# Designing a minibinder for the anti-sigma F factor antagonist

The target is the anti-sigma F factor antagonist from Bacillota.

Target sequence: MDWETRTVDGVLVVRLNGEIDLNTCDVLRSELDRLLKLYNSPHLVLNLGDVTFVDSSGLGVILGRYRQLTEENRRLAIVGLQPQVKRAFELSGLLRVIRVYASEDEAIAGVSKEVTA

Starting binder: MSVFERLEEYAEEAEEALEEKNWDKASKVIFKFFDELIEFAEEKGLEELKEEAEFFIEYFSKYAEEADDKYAGEYEMMYDLVKIYLKRYKKYE

Every structure described here is computed, and each gain, loss or lack of change is an estimate rather than a measurement.

## The binding face of helices 3 and 4

Trial 1 makes the substitutions E51Y, F55E and I84E in the starting binder, our first incumbent. Together they are predicted to destabilize the complex severely. In the incumbent, I84 on helix 4 nestles among target L63, Y66, R67 and V97. On helix 3, F55 covers target S92, G93 and R96, while E51 grazes R96. The variant cannot be placed reliably, plausibly because burying charges in place of hydrophobic side chains is costly.

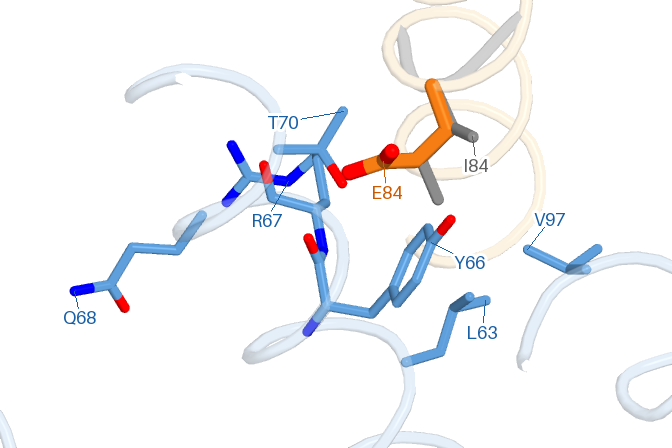
I84E overlaid on the earlier pose, with the old side chain gray, the new one orange, and target residues including L63, Y66, R67 and V97 blue. Throughout, dashed lines are the polar contacts of just the one model drawn; the description keeps to bonds found in a majority of the models.

Trial 2 combines E52Q, F56A and D80Y, and comes out far behind in the prediction. Binder D80 had formed a salt bridge with target R67, F56 had rested on target G93 and V97, and E52 had brushed target R96. No dependable binding mode emerges. Losing either the charge pair or the phenyl ring could be responsible.

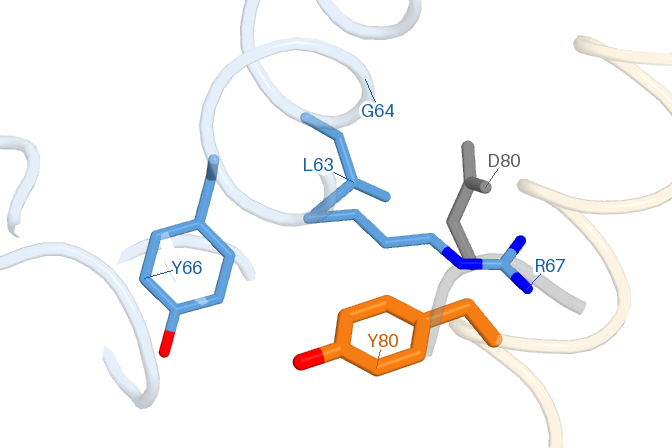
D80Y beside target L63, G64, Y66 and R67.

Trial 3 pairs E51D with R88I and is predicted to be very harmful. Binder R88, on helix 4, hydrogen-bonds to target Y66 and the backbone of V97, which an isoleucine side chain cannot do. That seems a likelier cause than shortening the peripheral E51, although the variant's placement is uncertain.

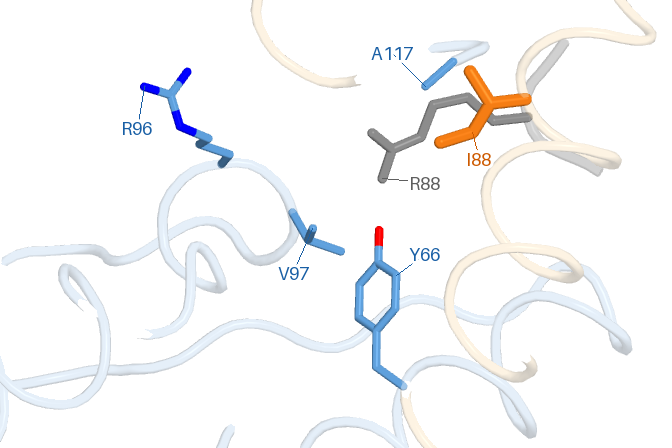
R88I overlaid on the earlier pose near target Y66, R96 and V97.

In trial 4, E74R, M77L and R88K are predicted to destabilize the complex greatly. All lie on helix 4, where E74 skims target S56 and M77 leans on target L63. Lysine keeps the charge of R88 but lacks its reach and branched hydrogen-bonding group. This may matter, but without a credible pose the explanation stays tentative.

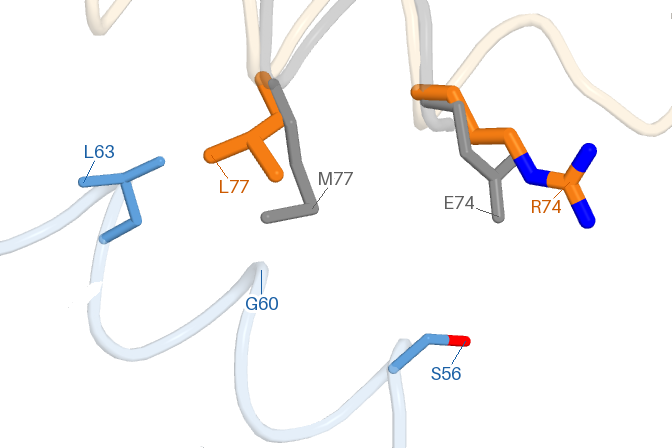
M77L and E74R overlaid on the earlier pose near target S56, G60 and L63.

Trial 5, with F55W and R88H, falls far behind in the prediction. Tryptophan enlarges the ring lying over target G93, and histidine shortens the side chain reaching toward target V97. Either could spoil the fit, and the modelled complex is too uncertain to distinguish them.

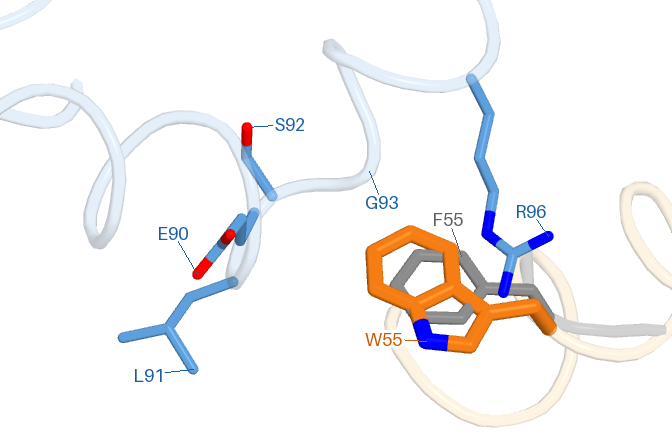
F55W overlaid on the earlier pose near target S92, G93 and R96.

Trial 6 introduces E51R and R88Q, a pair predicted to be strongly harmful. No reliable pose results. Glutamine is shorter than arginine and uncharged, while binder R51 would bring positive charge near target R96. The repeated losses suggest that binder R88 matters, though it has not been changed alone.

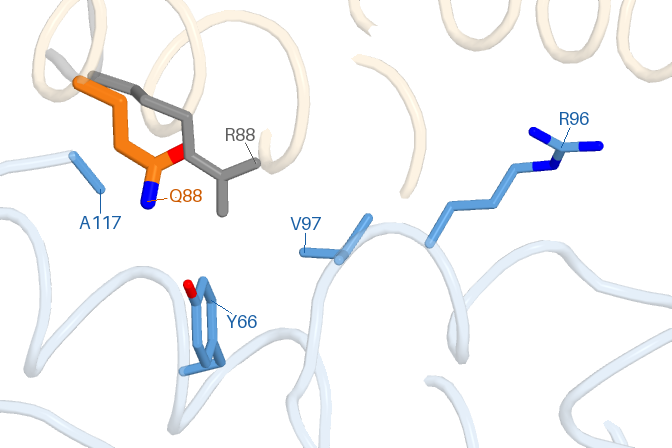
R88Q overlaid on the earlier pose near target Y66, R96 and V97.

Trial 7 makes E74V and M77I, which are predicted to destabilize the complex sharply. The binder loses its well-defined position. Both new residues branch close to the backbone, which may strain helix 4, and isoleucine may fit target L63 less well than flexible methionine.

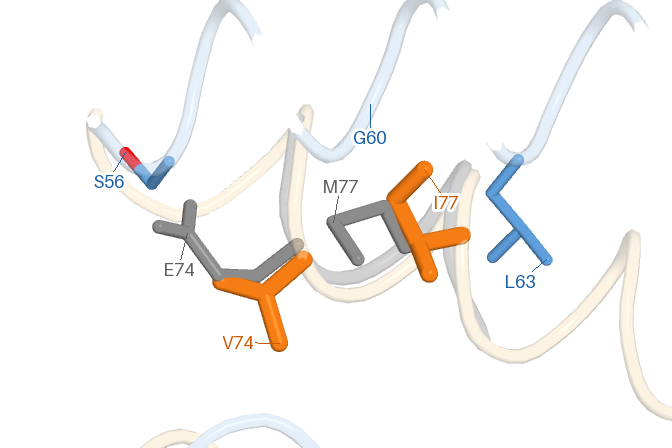
M77I and E74V overlaid on the earlier pose near target S56, G60 and L63.

## Around target R67, T70 and R96

Trial 8 applies E52N, F56Y and D80N, still to the starting binder, and is predicted to be harmless but no real help. Binder N80 stays against target L63 and R67, trading the salt bridge for a hydrogen bond. Binder N52 hydrogen-bonds to target R96, and Y56 bonds to the backbone of target G93 while leaving V97. The salt bridge thus appears dispensable, at least alongside these new bonds. The incumbent stays.

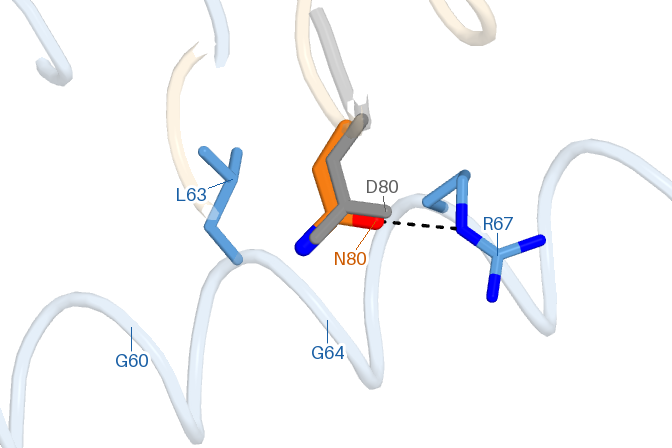
D80N beside target G60, L63, G64 and R67.

With E74F, K83F and K91Y, trial 9 comes out about level in the prediction and is not carried forward. Binder F83 lies against target R67, as lysine did, and also meets E71. Binder F74 and Y91 find no lasting partner, where their predecessors made only glancing contact. Aromatic bulk seems to add little at these edges.

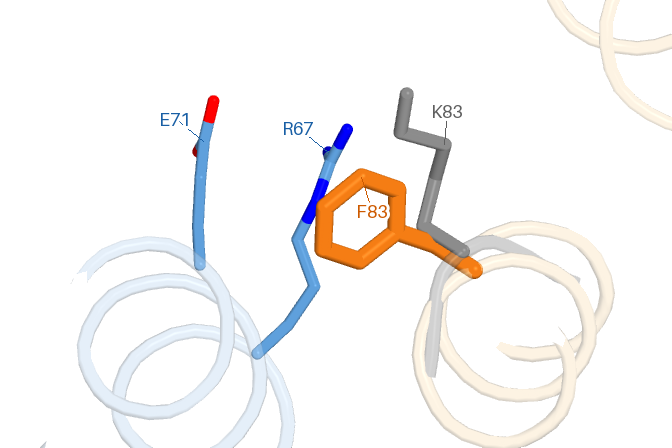
K83F beside target R67 and E71.

Trial 10 combines E52Q, Y59F and Y85H, and is predicted to be very harmful. In the incumbent, Y59 rests on target L91 and S92, whereas E52 and Y85 only skirt the area around target R96. The variant has no trustworthy pose, and these contacts do not explain so large a loss.

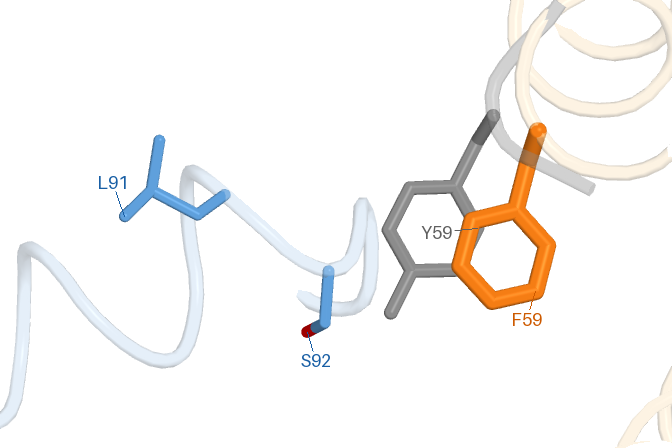
Y59F overlaid on the earlier pose near target L91 and S92.

In trial 11, F55T, Y59E and K87Y are predicted to be roughly neutral, leaving the incumbent in place. Binder T55 keeps only target R96, and E59 scarcely reaches target L91. Binder Y87 retains the lysine's contact with target T70 and adds E71. Either the rings at 55 and 59 are not essential, or the new tyrosine offsets their loss.

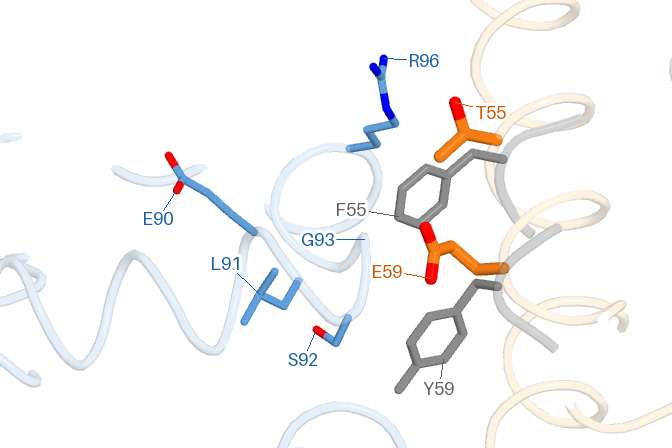
F55T and Y59E beside target L91, S92, G93 and R96.

Trial 12 makes I30L, E52D and K87H, which are predicted to stabilize the complex greatly. Where E52 merely brushed target R96, the shorter D52 settles against it and forms a salt bridge. Binder F56 also gains contact with that arginine. Binder H87 keeps the packing on target T70 and adds hydrogen bonds to the T70 backbone and to N73 in the neighboring loop. Position 30, on helix 2, has no persistent target contact before or after. The new polar pairings are a plausible source of the gain, though no substitution is isolated. All three enter the new incumbent.

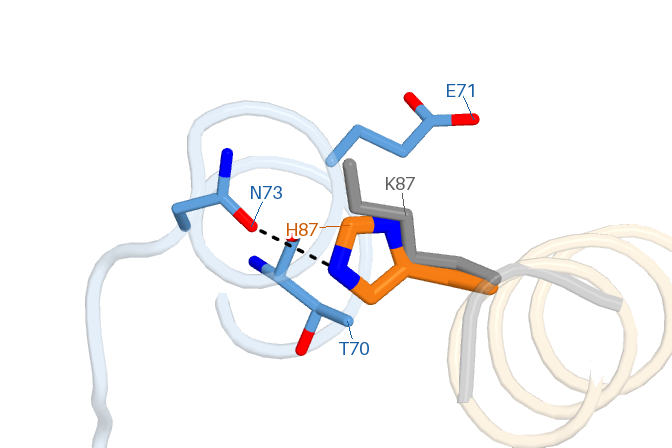
K87H beside target T70, E71 and N73.

## Helix 4 along target L63 to E71

Trial 13 adds K83L and R88H to this incumbent and comes out behind in the prediction. Binder L83 still touches target R67 but loses the salt bridge that K83 now makes with target E71. Binder H88 keeps the hydrogen bond to target Y66 but not the one to the V97 backbone, and binder Y59 slips off target L91. The lost polar links probably contribute to the setback.

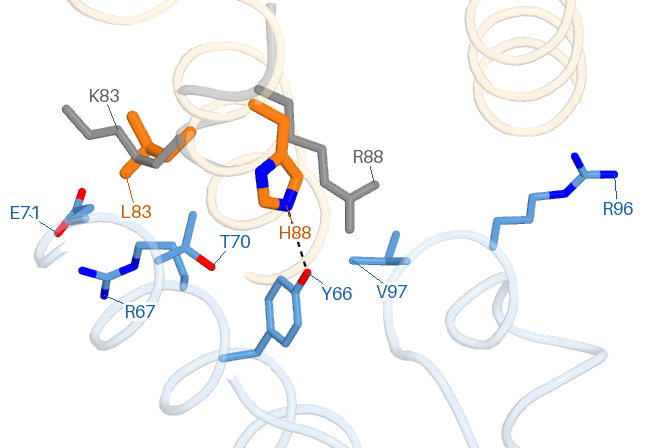
R88H and K83L beside target Y66, R67, E71 and V97.

Trial 14, carrying D80M and H87S, is predicted to destabilize the complex severely. No convincing arrangement is found. Methionine cannot offer target R67 the polar partnership of aspartate or asparagine, and serine is probably too short to reproduce histidine's bonds to target T70 and N73.

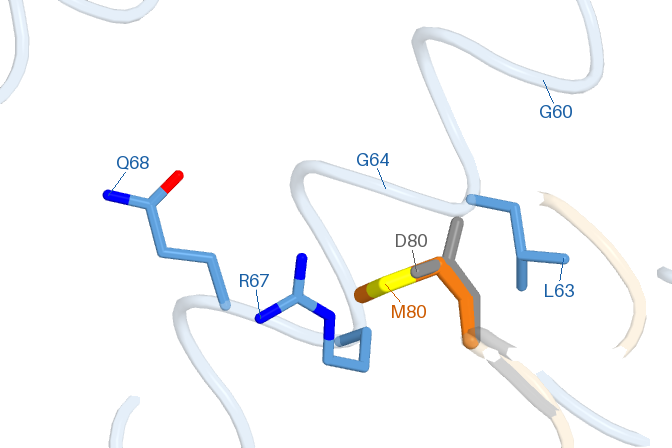
D80M overlaid on the earlier pose near target L63, G64 and R67.

Trial 15 pairs Y59Q with I84D and lands far behind in the prediction. Its pose is unresolved, but as in trial 1 a carboxylate would face target L63 and V97. Since binder position 59 accepted a polar residue in trial 11, I84D is the stronger suspect.

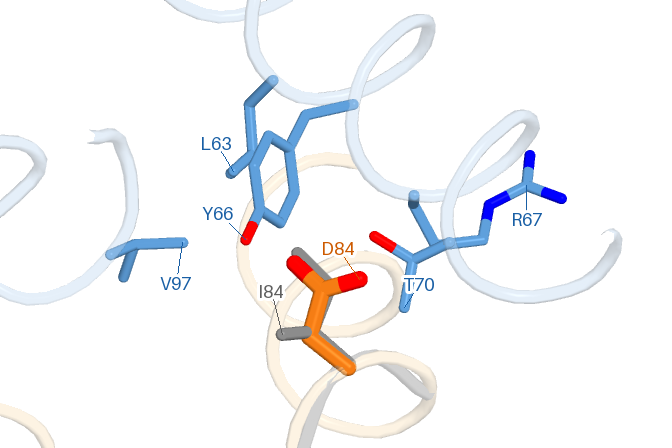
I84D overlaid on the earlier pose near target L63, Y66, R67 and V97.

## The target surface from L91 to V97

In trial 16, F33V and Y59K are predicted to be helpful, and both join the incumbent. Binder K59 keeps the tyrosine's contact with target S92 but gives up L91. Position 33, on helix 2, makes no sustained target contact with either side chain. The contacts do not account for the gain, which could also arise within the binder's own fold.

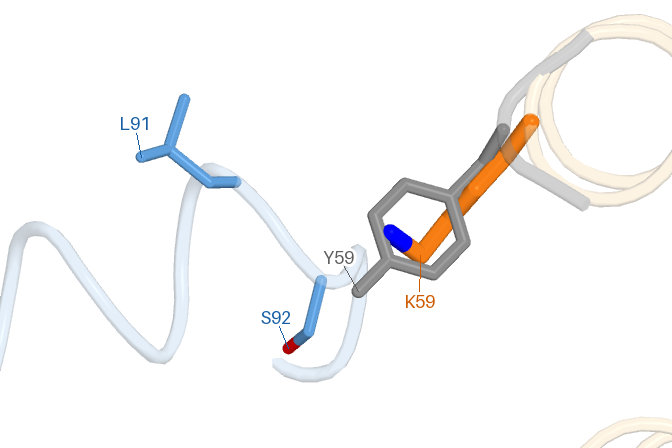
Y59K beside target L91 and S92.

Trial 17 introduces F60Y and V82A, finishes about even in the prediction, and is not kept. The new hydroxyl of binder Y60 hydrogen-bonds to the backbone of target S92. Binder K59 exchanges its packing on S92 for a bond to the target L91 backbone, and M77 gains target L59. Binder position 82 stays out of steady contact. Extra hydrogen bonds need not pay, perhaps because they replace bonds to water.

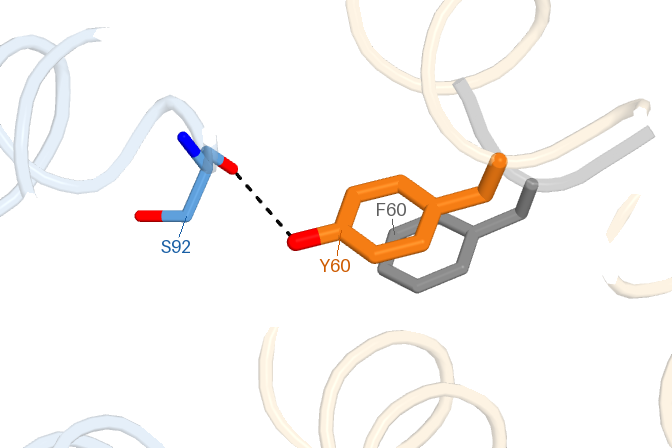
F60Y beside target S92.

Trial 18 makes F55L and I84K, a combination predicted to be highly harmful. The variant cannot be positioned with confidence. Leucine removes the ring over target G93 and R96, but threonine was tolerated there in trial 11. Suspicion therefore falls on binder K84, which would put a positive charge in a hydrophobic patch next to target R67.

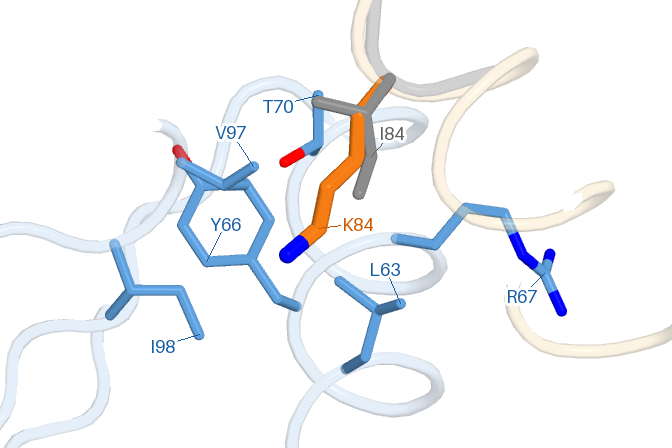
I84K overlaid on the earlier pose near target L63, Y66, R67 and V97.

## The interface as a whole

The best design is that of trial 16. It carries I30L, F33V, E52D, Y59K and K87H, comes out far ahead of the start in the prediction, and has a confidently modelled interface.

Final binder: MSVFERLEEYAEEAEEALEEKNWDKASKVLFKVFDELIEFAEEKGLEELKEDAEFFIEKFSKYAEEADDKYAGEYEMMYDLVKIYLHRYKKYE

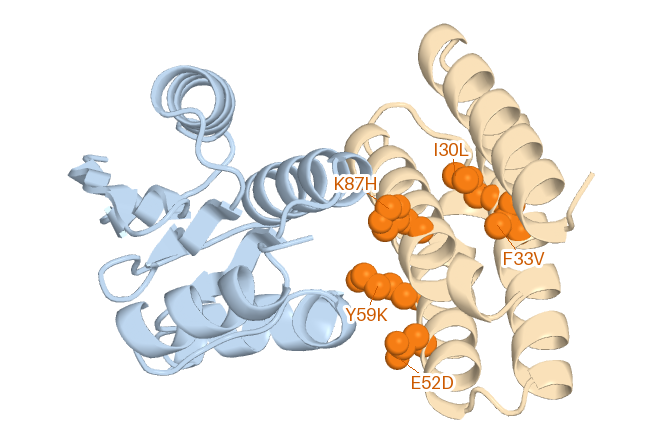
The final complex, with the target pale blue, the binder pale orange, and side chains that differ from the start as orange spheres.

The predictions favor a hydrophobic center on binder helix 4, with I84 among target L63, Y66, R67 and V97, M77 and L81 against L63, and Y85 against V97. Around it they favor well-matched polar side chains: D80 for target R67, K83 for target E71, H87 for target T70 and N73, and R88 for target Y66 and the V97 backbone. On helix 3, the preferred arrangement pairs a short acid, D52, with target R96, while F55 and F56 cover target G93 and R96. Binder position 59 need not be aromatic, and lysine serves there.

Because substitutions always came in groups, the cautions are inferences. The predictions argue against either charge at binder position 84, replacing R88, putting branched side chains at 77, shrinking F56 to alanine, or giving position 80 a bulky side chain in place of a small polar one.